# Varying an antibody against a Cro/CI family regulator

An arginine projects from a helix of the target, a Cro/CI family transcriptional regulator from Acidithiobacillus, toward acidic side chains on an antibody Fv.

Target sequence: MEPTPSLLLALQIAGSQRALAKLAGVSQPAVHKWVKGLSSPGLKASVQIERATNGAVRCSDLRPDIFGPPDTTPGTGPIKPSQLPLHRRNHDHE

Starting antibody: VH: EVQLVQSGAEVKKPGASVKVSCKASGYTFTDKDMYWVRQAPGQGLEWIGEIDPGKGETNFNEKFKSRATLTVDTSTSTAYLELSSLRSEDTAVYYCARGGFQYYWGQGTLVTVSS VL: DIQMTQSPSSLSASVGDRVTITCKASQNIYTLLAWFQQKPGKAPKGLIRSANILLSGVPSRFSGSGSGTDFTLTISSLQPEDFATYYCQQGFDPPYTFGQGTKVEIK

Structure prediction before any mutation:
């Protein structure tokens, strides 16, 4: 199984599997299983990822089976990595 | 501003131990992992290990696992690397570093191991 | 362990040149690759995280690309202050290994 593009975007935003685990409120081994396509984020983890990424990764993108089909309308769908908190805005005091 | 300030240079004999400190400021110390990297003279960078200051959990490069100890003192926002059973090939600059949305490095600590 | 191989080991280029440094991982690391610059006698400085995200305070002439196993750091117009050694580091699985470095010399 391949991990979803949305999960990979969440991983890129977080910067490491350990960082994504902390954002999602799960263990790093759980994230490793997601990245390998062995499991998917649960309900709570998907909502926390959406929140932590400021909507760049939507819970509906991670789990359309739970939250309904992904929204493709501009401004409500996945956000490009360049639209995330900028380096100067997030000077590691986030 | 985030700063990582390391202890001064050390000269040690083979078989001794060294303890390098890294004092962090400018952020909540327990929110971010700290990792340690070394660089032998004229050589590249080698990852030693990491510690979660909030939980105390560590991971090590297997090469160092039997000789390296990573600890923190959250009351002083200070991380420590202790390396035991020193050999001449342990001569290097030792760096602490913190990741995240930005990377911060200490200034480095030269440890020289010579008889 | 994930091995990181940089090419070239060293290069010489003129001010204004476009410089490309590559880094190859021994297995899929997705986008979890960082680039660092190190000048003699100094600690490394972060340039890029997660393959292509430019860090704060880094000049826009630096860019990164790639995913999976093949990654590239590009300096679009080399400046005299870019004389340094460049390292990639994978952040996917510990130990978080570095490439061997690429020394960039200005002609």
């Amino acid at each position: 199984m391949e991990p979803t593009p949305s999960l990979l975007l969440a991983l890129q935003i977080a910067g490491s599997q350990r960082a994504l685990a902390k954002l999602a409120g799960v263990s790093q081994p759980a994230v490793h299983k997601w990245v390998k396509g062995l499991s998917s984020p649960g309900l709570k983890a998907s909502v926390q990822i959406e929140r932590a990424t400021n909507g760049a990764v939507r819970c509906s993108d991670l789990r359309p089976d739970i939250f309904g089909p992904p929204d493709t309308t501009p401004g409500t769908g996945p956000i490009k990595p360049s639209q995330l908190p900028l380096h100067r805005r997030n000077h590691d005091h986030e | 501003e985030v700063q990582l300030v390391q202890s001064g240079a050390e000269v040690k004999k083979p078989g001794a131990s060294v303890k390098v400190s890294c004092k962090a400021s400018g952020y909540t110390f327990t929110d971010k992992d700290m990792y340690w990297v070394r660089q032998a003279p004229g050589q590249g960078l080698e990852w030693i290990g990491e510690i979660d200051p909030g939980k105390g959990e560590t991971n090590f490069n297997e090469k160092f696992k039997s000789r390296a100890t990573l600890t923190v003192d959250t009351s002083t926002s200070t991380a420590y690397l202790e390396l035991s059973s020193l050999r001449s090939e342990d001569t290097a600059v030792y760096y602490c570093a913190r990741g995240g949305f930005q990377y911060y490095w200490g200034q480095g600590t030269l440890v020289t191991v010579s008889s | 362990d994930i091995q990181m191989t940089q090419s070239p080991s060293s290069l010489s280029a003129s001010v204004g040149d476009r410089v490309t440094i590559t880094c190859k991982a021994s297995q899929n690391i997705y986008t979890l690759l960082a680039w660092f610059q190190q000048k003699p006698g100094k600690a490394p400085k972060g340039l890029i995280r997660s393959a292509n995200i430019l860090l704060s305070g880094v000049p826009s002439r630096f860019s990164g690309s790639g995913s999976g196993t093949d990654f590239t750091l590009t300096i679009s117009s080399l400046q005299p202050e870019d004389f340094a050694t460049y390292y990639c580091q994978q952040g996917f699985d510990p130990p978080y290994t570095f490439g061997q470095g690429t020394k960039v010399e200005i002609k």

That arginine is target Arg18, and with target Lys22 it forms salt bridges to the heavy chain. The light chain covers target residues from Leu8 to Gln17, along with His32 and Val35. Numbering is sequential along each chain. All structures here are computed, not measured, as is every verdict on whether binding rises, falls or holds. The starting antibody is the first running best.

## Light-chain Phe92→Thr

Light-chain Phe92 rests against target Gln17, His32 and Val35, and its backbone hydrogen-bonds to Gln17. What happens with threonine there?

Result: The variant is expected to be a much weaker binder than the running best. No reliable pose emerges, but threonine is probably too small to cover the surface under the ring.

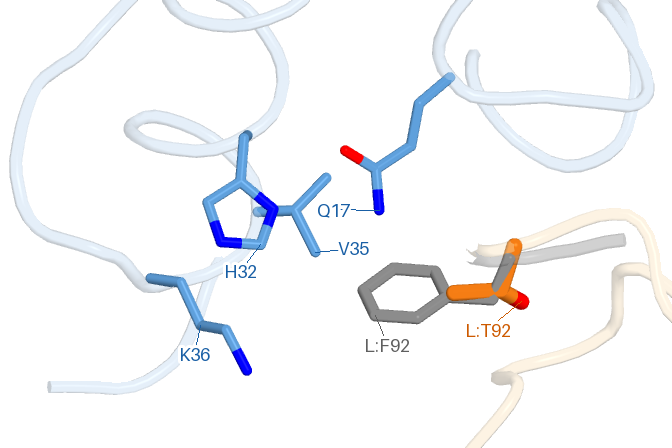
Light-chain Phe92→Thr, with the old side chain gray, the new one orange, and target Gln17, His32, Val35 and Lys36 blue. Only one of the repeated predictions is pictured each time, with dashes for its possible hydrogen bonds; the text follows the consensus of the predictions, so the two can differ.

## Light-chain Thr31→Ser and Phe92→Tyr

Light-chain Thr31 lies against target Gln12. What if it becomes serine while light-chain Phe92, over target Gln17, His32 and Val35, becomes tyrosine?

Result: A weaker binder is expected, and its placement is uncertain. The lost methyl or the added hydroxyl could disturb packing, but their effects cannot be separated.

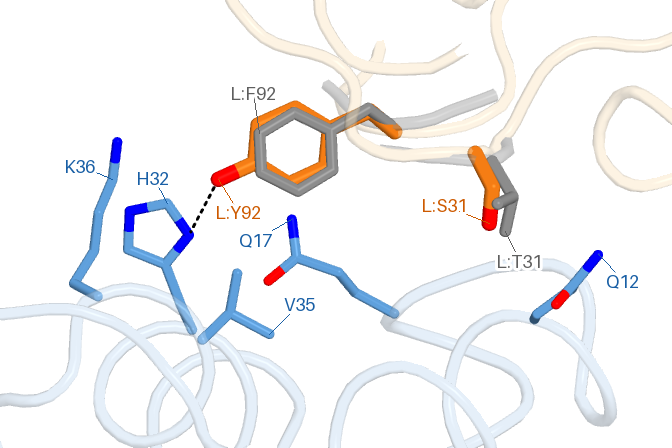
Light-chain Thr31→Ser and Phe92→Tyr with target Gln12, Gln17, His32 and Val35.

## Heavy-chain Asp33→Glu

Heavy-chain Asp33 sits against target Arg18 and forms salt bridges with it and Lys22. How does a longer acid fare?

Result: This variant is expected to bind far more weakly, and the model cannot place it with confidence. Since the charge is unchanged, the salt bridges seem to depend on aspartate's shorter reach.

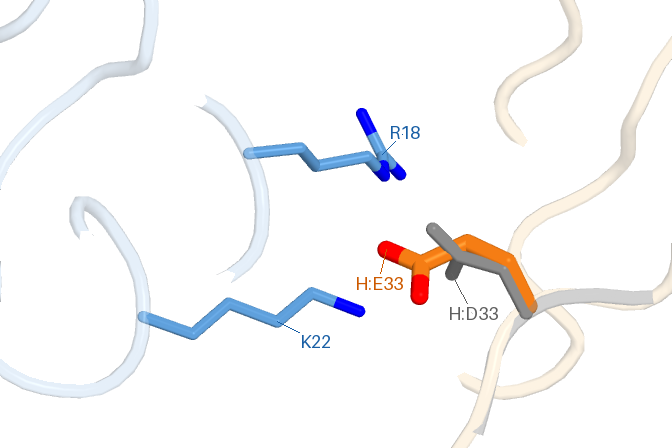
Heavy-chain Asp33→Glu laid onto the earlier pose, beside target Arg18 and Lys22.

## Light-chain Leu55→Asn

Light-chain Leu55, in CDR-L2, has no consistent contact with the target. What does asparagine do there?

Result: The prediction is a much weaker binder with no dependable pose. Target contacts do not explain the loss, though leucine may support the antibody's own packing.

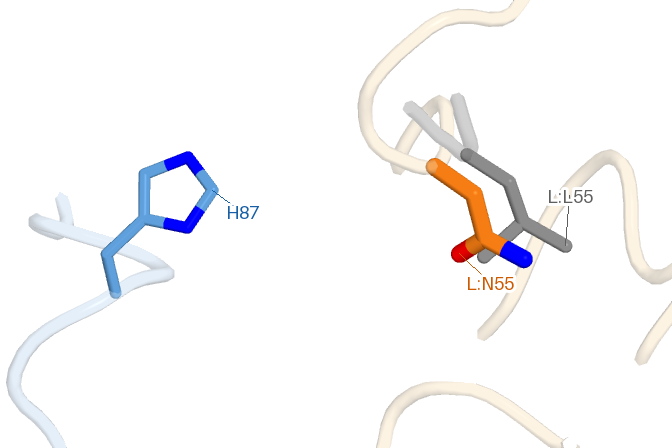
Light-chain Leu55→Asn with target His87.

## Light-chain Asp93→Tyr

In CDR-L3, light-chain Asp93 hydrogen-bonds to target Gln17. What follows when tyrosine replaces it?

Result: Predicted binding is about the same, so the running best stands. The pose shifts, and the tyrosine lies against target Gln28 and His32. Heavy-chain Glu50 now meets target Arg18, and light-chain Gly91 makes a backbone-to-backbone hydrogen bond with target Gln17. These gains may offset the aspartate's lost bond.

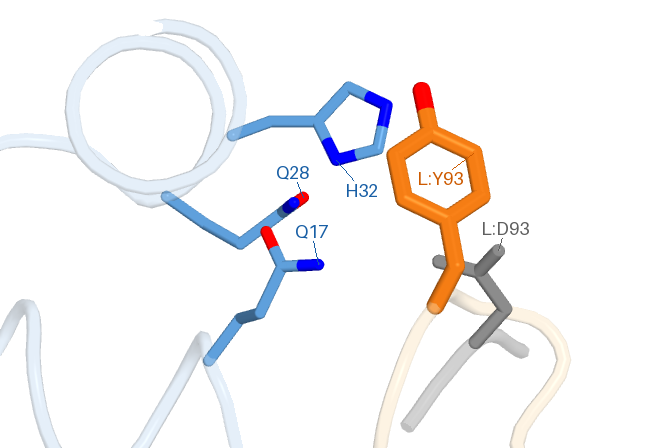
Light-chain Asp93→Tyr with target Gln17, Gln28 and His32.

## Heavy-chain Gly26→Asn and light-chain Leu32→Pro

Heavy-chain Gly26 makes no lasting target contact, while light-chain Leu32 nestles against target Leu11, Gly15 and Ser16. What if they become asparagine and proline?

Result: The pair is expected to give a far weaker binder, with no clear pose. Proline could remove leucine's packing and distort CDR-L1, though the heavy-chain substitution may contribute.

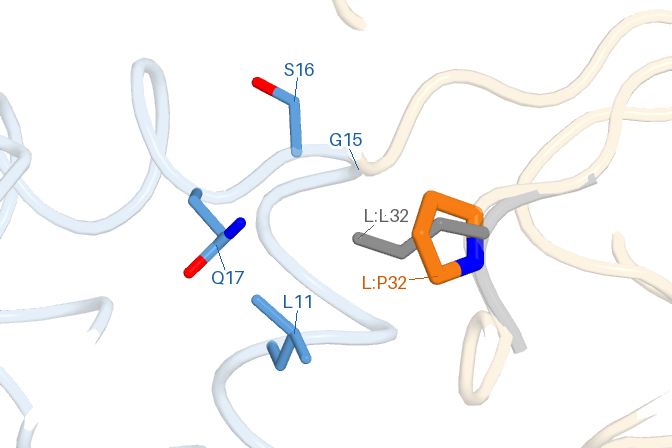
Light-chain Leu32→Pro laid onto the earlier pose, with target Leu11, Gly15, Ser16 and Gln17.

## Heavy-chain Arg98→Lys and light-chain Ser50→Asp

Heavy-chain Arg98 has no regular target partner here. Light-chain Ser50 fits against target Gln12, with hydrogen bonds involving each residue's backbone. How do lysine and aspartate compare?

Result: Much weaker binding is expected, and the arrangement is unresolved. A carboxylate may be a poor neighbor for the backbone carbonyl of target Gln12, but neither substitution is tested alone.

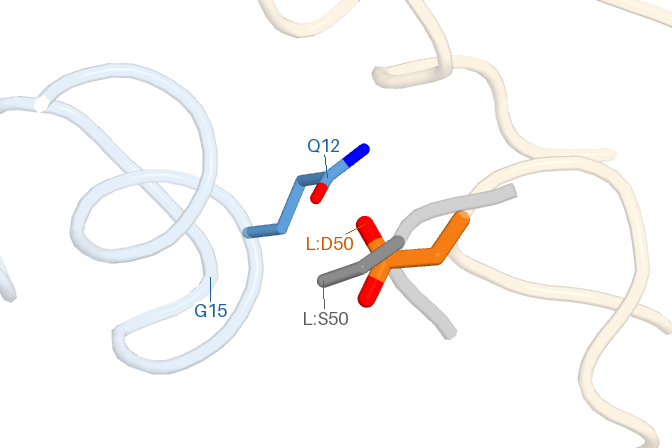
Light-chain Ser50→Asp with target Gln12 and Gly15.

## Heavy-chain Phe101→His

Heavy-chain Phe101, in CDR-H3, only grazes target Ile13. What comes of a smaller, more polar ring?

Result: The variant is expected to be a weaker binder. In a shifted pose, the histidine hydrogen-bonds to the backbone of target Ile13, and heavy-chain Arg98 gains a salt bridge to target Glu94. Polar groups must shed water to pair up, so these bonds may not repay the loss of a hydrophobic ring.

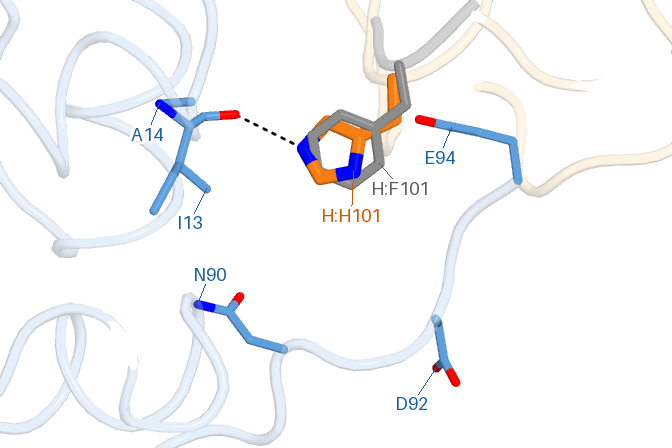
Heavy-chain Phe101→His with target Ile13, Ala14, Asn90, Asp92 and Glu94.

## Light-chain Leu32→Trp

What if light-chain Leu32, against target Leu11, Gly15 and Ser16, grows into tryptophan?

Result: A much weaker binder is predicted, without a trustworthy pose. Leucine probably fits closely against the target backbone here, leaving little room for an indole.

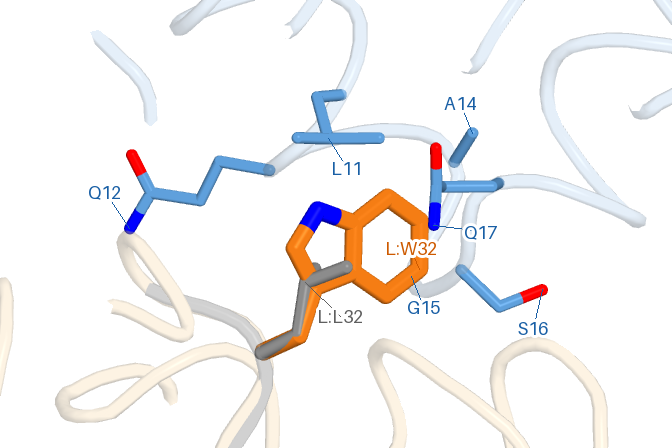
Light-chain Leu32→Trp laid onto the earlier pose, with target residues including Leu11, Gly15 and Ser16.

## Heavy-chain Gly99→Ala and light-chain Thr31→Tyr

Heavy-chain Gly99 lacks a steady target contact, and light-chain Thr31 touches target Gln12. What is the effect of enlarging them to alanine and tyrosine?

Result: Binding is expected to weaken, and the pose is uncertain. Tyrosine might crowd target Gln12, although the alanine cannot be ruled out as a cause.

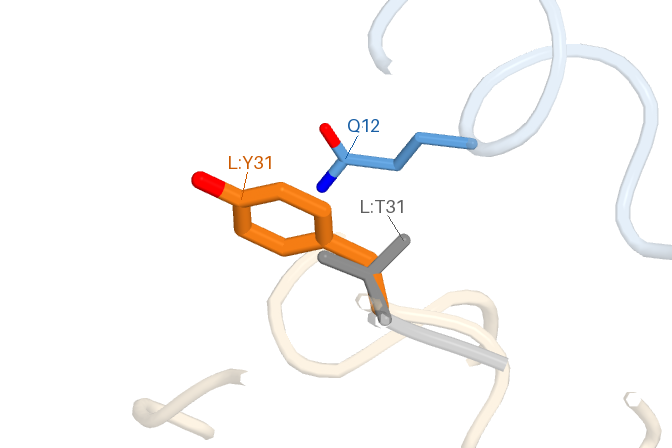
Light-chain Thr31→Tyr with target Gln12.

## Light-chain Thr31→Asn and Gly91→Arg

Light-chain Thr31 meets target Gln12, and light-chain Gly91 just brushes target Ser16. What happens with asparagine and arginine in their places?

Result: This is expected to be a far weaker binder, with no convincing placement. A long, charged arginine may be hard to accommodate here, but the asparagine could share the blame.

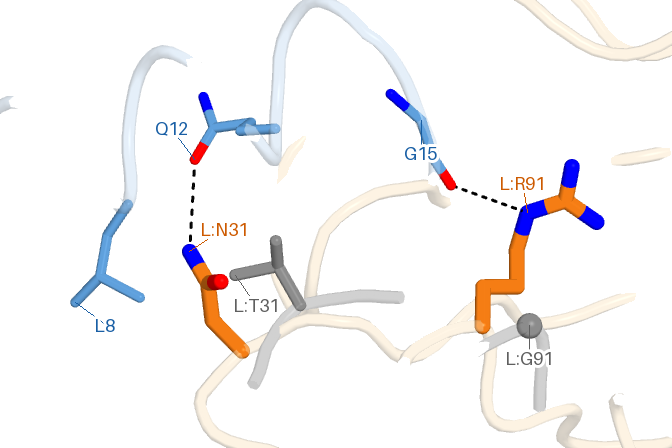
Light-chain Thr31→Asn and Gly91→Arg with target Leu8, Gln12 and Gly15.

## Heavy-chain Asn59→Trp and light-chain Asp93→Leu

Heavy-chain Asn59, in CDR-H2, has no persistent target contact, whereas light-chain Asp93 hydrogen-bonds to target Gln17. What do tryptophan and leucine do there?

Result: The variant is expected to be a stronger binder, and both substitutions enter the running best. The tryptophan lies against target Arg18, which loses its packing with heavy-chain Asp33, and the leucine meets target His32. An indole suits arginine's flat, charged end, and leucine offers histidine a nonpolar surface, so either or both may help.

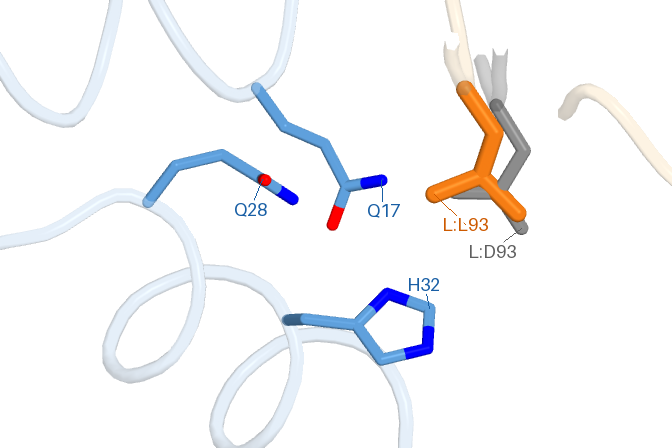
Light-chain Asp93→Leu with target Gln17, Gln28 and His32.

## Light-chain Gly91→Leu

In the running best, light-chain Gly91 skims target Gly15, Ser16 and Gln17. How does leucine fare?

Result: Stronger binding is expected, and the substitution is carried forward. Leucine touches the same residues just as lightly, while heavy-chain Arg98 gains a salt bridge to target Asp92. The benefit may be indirect, perhaps from filling space or steadying CDR-L3.

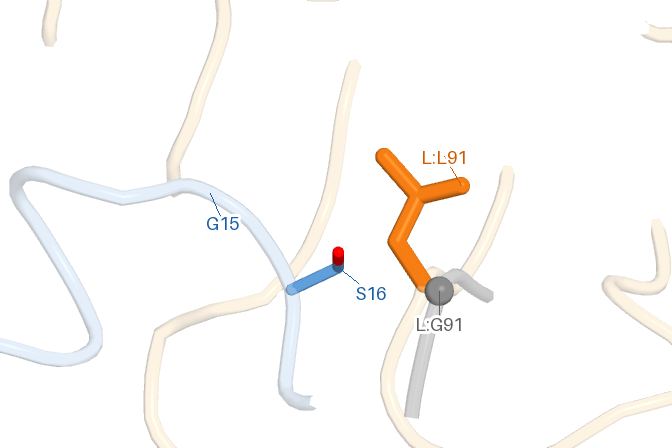
Light-chain Gly91→Leu with target Gly15 and Ser16.

## Heavy-chain Gly99→Phe

Heavy-chain Gly99 still has no sustained contact with the target. What if it becomes phenylalanine?

Result: The model expects a stronger binder, which becomes the running best. Phenylalanine makes no sustained target contact either, so contacts do not explain the gain. It may help shape CDR-H3.

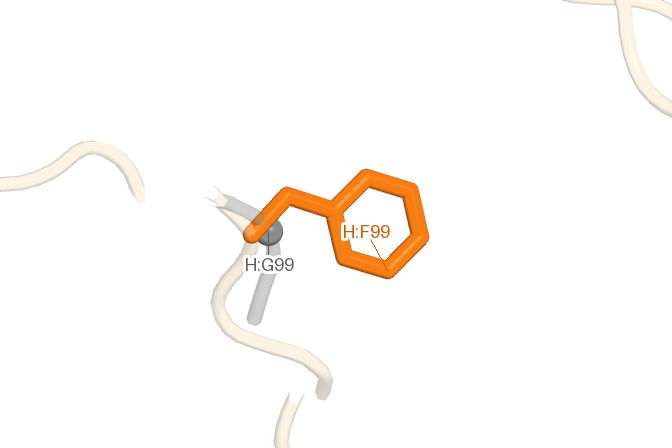
Heavy-chain Gly99→Phe, with no target residue close enough to be drawn.

## Light-chain Leu91→Glu

Light-chain Leu91 lightly touches target Gly15, Ser16 and Gln17. What does glutamate do in that space?

Result: The variant is expected to be a much weaker binder than the running best, and it has no reliable pose. Burying an unpaired charge is a plausible cost, consistent with the earlier variant carrying arginine here.

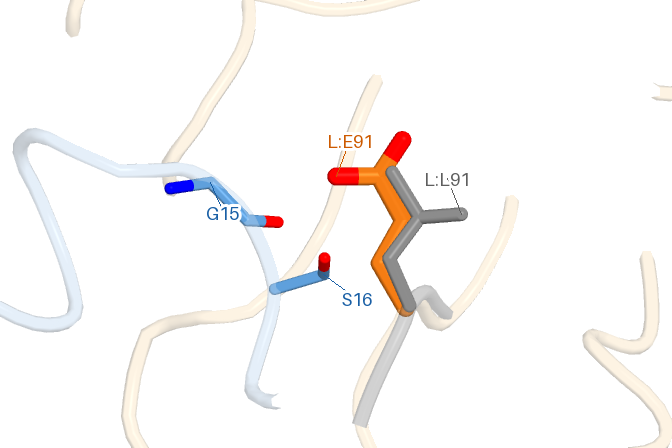
Light-chain Leu91→Glu laid onto the earlier pose, beside target Gly15 and Ser16.

## Light-chain Thr31→Gln and Leu91→Asn

Light-chain Thr31 rests on target Gln12, and light-chain Leu91 grazes target Gly15, Ser16 and Gln17. What if they become glutamine and asparagine?

Result: Expected binding is roughly unchanged, and neither substitution is kept. Both new residues retain the old contacts, while the backbone of heavy-chain Thr30 loses a hydrogen bond to target Lys22. Light-chain position 91 appears to accept a neutral polar group, at least in this pairing.

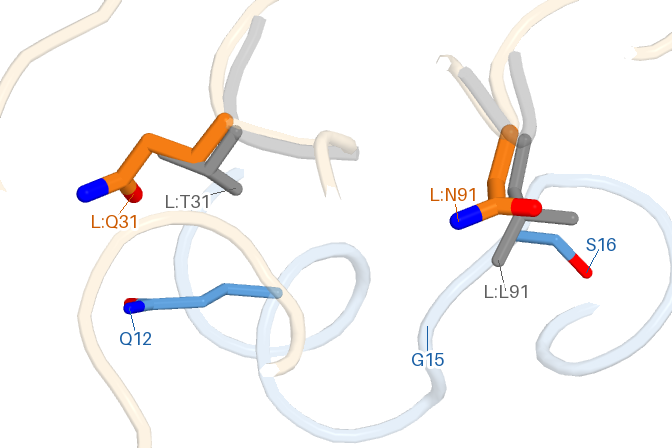
Light-chain Thr31→Gln and Leu91→Asn with target Gln12, Gly15 and Ser16.

## Heavy-chain Asn59→Trp and Gly99→Phe with light-chain Gly91→Leu and Asp93→Leu

The overall best carries these four substitutions. It is expected to be a much stronger binder than the starting antibody, and its interface is modelled with confidence.

Final antibody: VH: EVQLVQSGAEVKKPGASVKVSCKASGYTFTDKDMYWVRQAPGQGLEWIGEIDPGKGETWFNEKFKSRATLTVDTSTSTAYLELSSLRSEDTAVYYCARFGFQYYWGQGTLVTVSS VL: DIQMTQSPSSLSASVGDRVTITCKASQNIYTLLAWFQQKPGKAPKGLIRSANILLSGVPSRFSGSGSGTDFTLTISSLQPEDFATYYCQQLFLPPYTFGQGTKVEIK

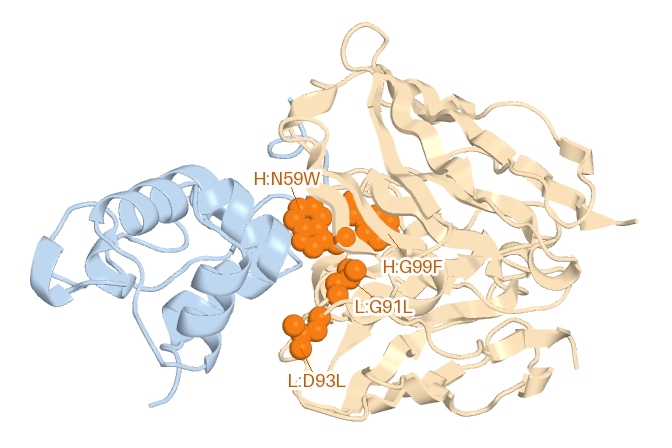
The whole final complex, with the target pale blue, the antibody pale orange and the side chains that differ from the start as orange spheres.

What does this target want from a binder? Around target Arg18 and Lys22, the predictions favor short acids, heavy-chain Asp33 and Asp52. They also favor heavy-chain Trp59 against Arg18 together with light-chain Leu93, a pair tested only jointly. Near the target's C-terminus, heavy-chain Arg98 pairs with target Asp92 and Glu94, while hydrophobic heavy-chain Phe101 lies against target Ile13, His91 and Asp92.

On the light chain, the predictions favor closely fitted nonpolar surfaces: Tyr30 against target Leu8 and Val35, Leu32 against target Leu11, Gly15 and Ser16, and Phe92 against target Gln17 and Val35. Small, neutral light-chain Thr31, Ser50 and Asn52 surround target Gln12, and light-chain Arg49 hydrogen-bonds to the backbone of target Ile13. Positions with little or no target contact matter too, with leucine favored at light-chain 55, an uncharged side chain such as leucine at light-chain 91, and phenylalanine at heavy-chain 99.

The predictions argue against a longer acid at heavy-chain 33, histidine at heavy-chain 101, tryptophan and probably proline at light-chain 32, asparagine at light-chain 55, charge at light-chain 91, and trading the ring at light-chain 92 for threonine.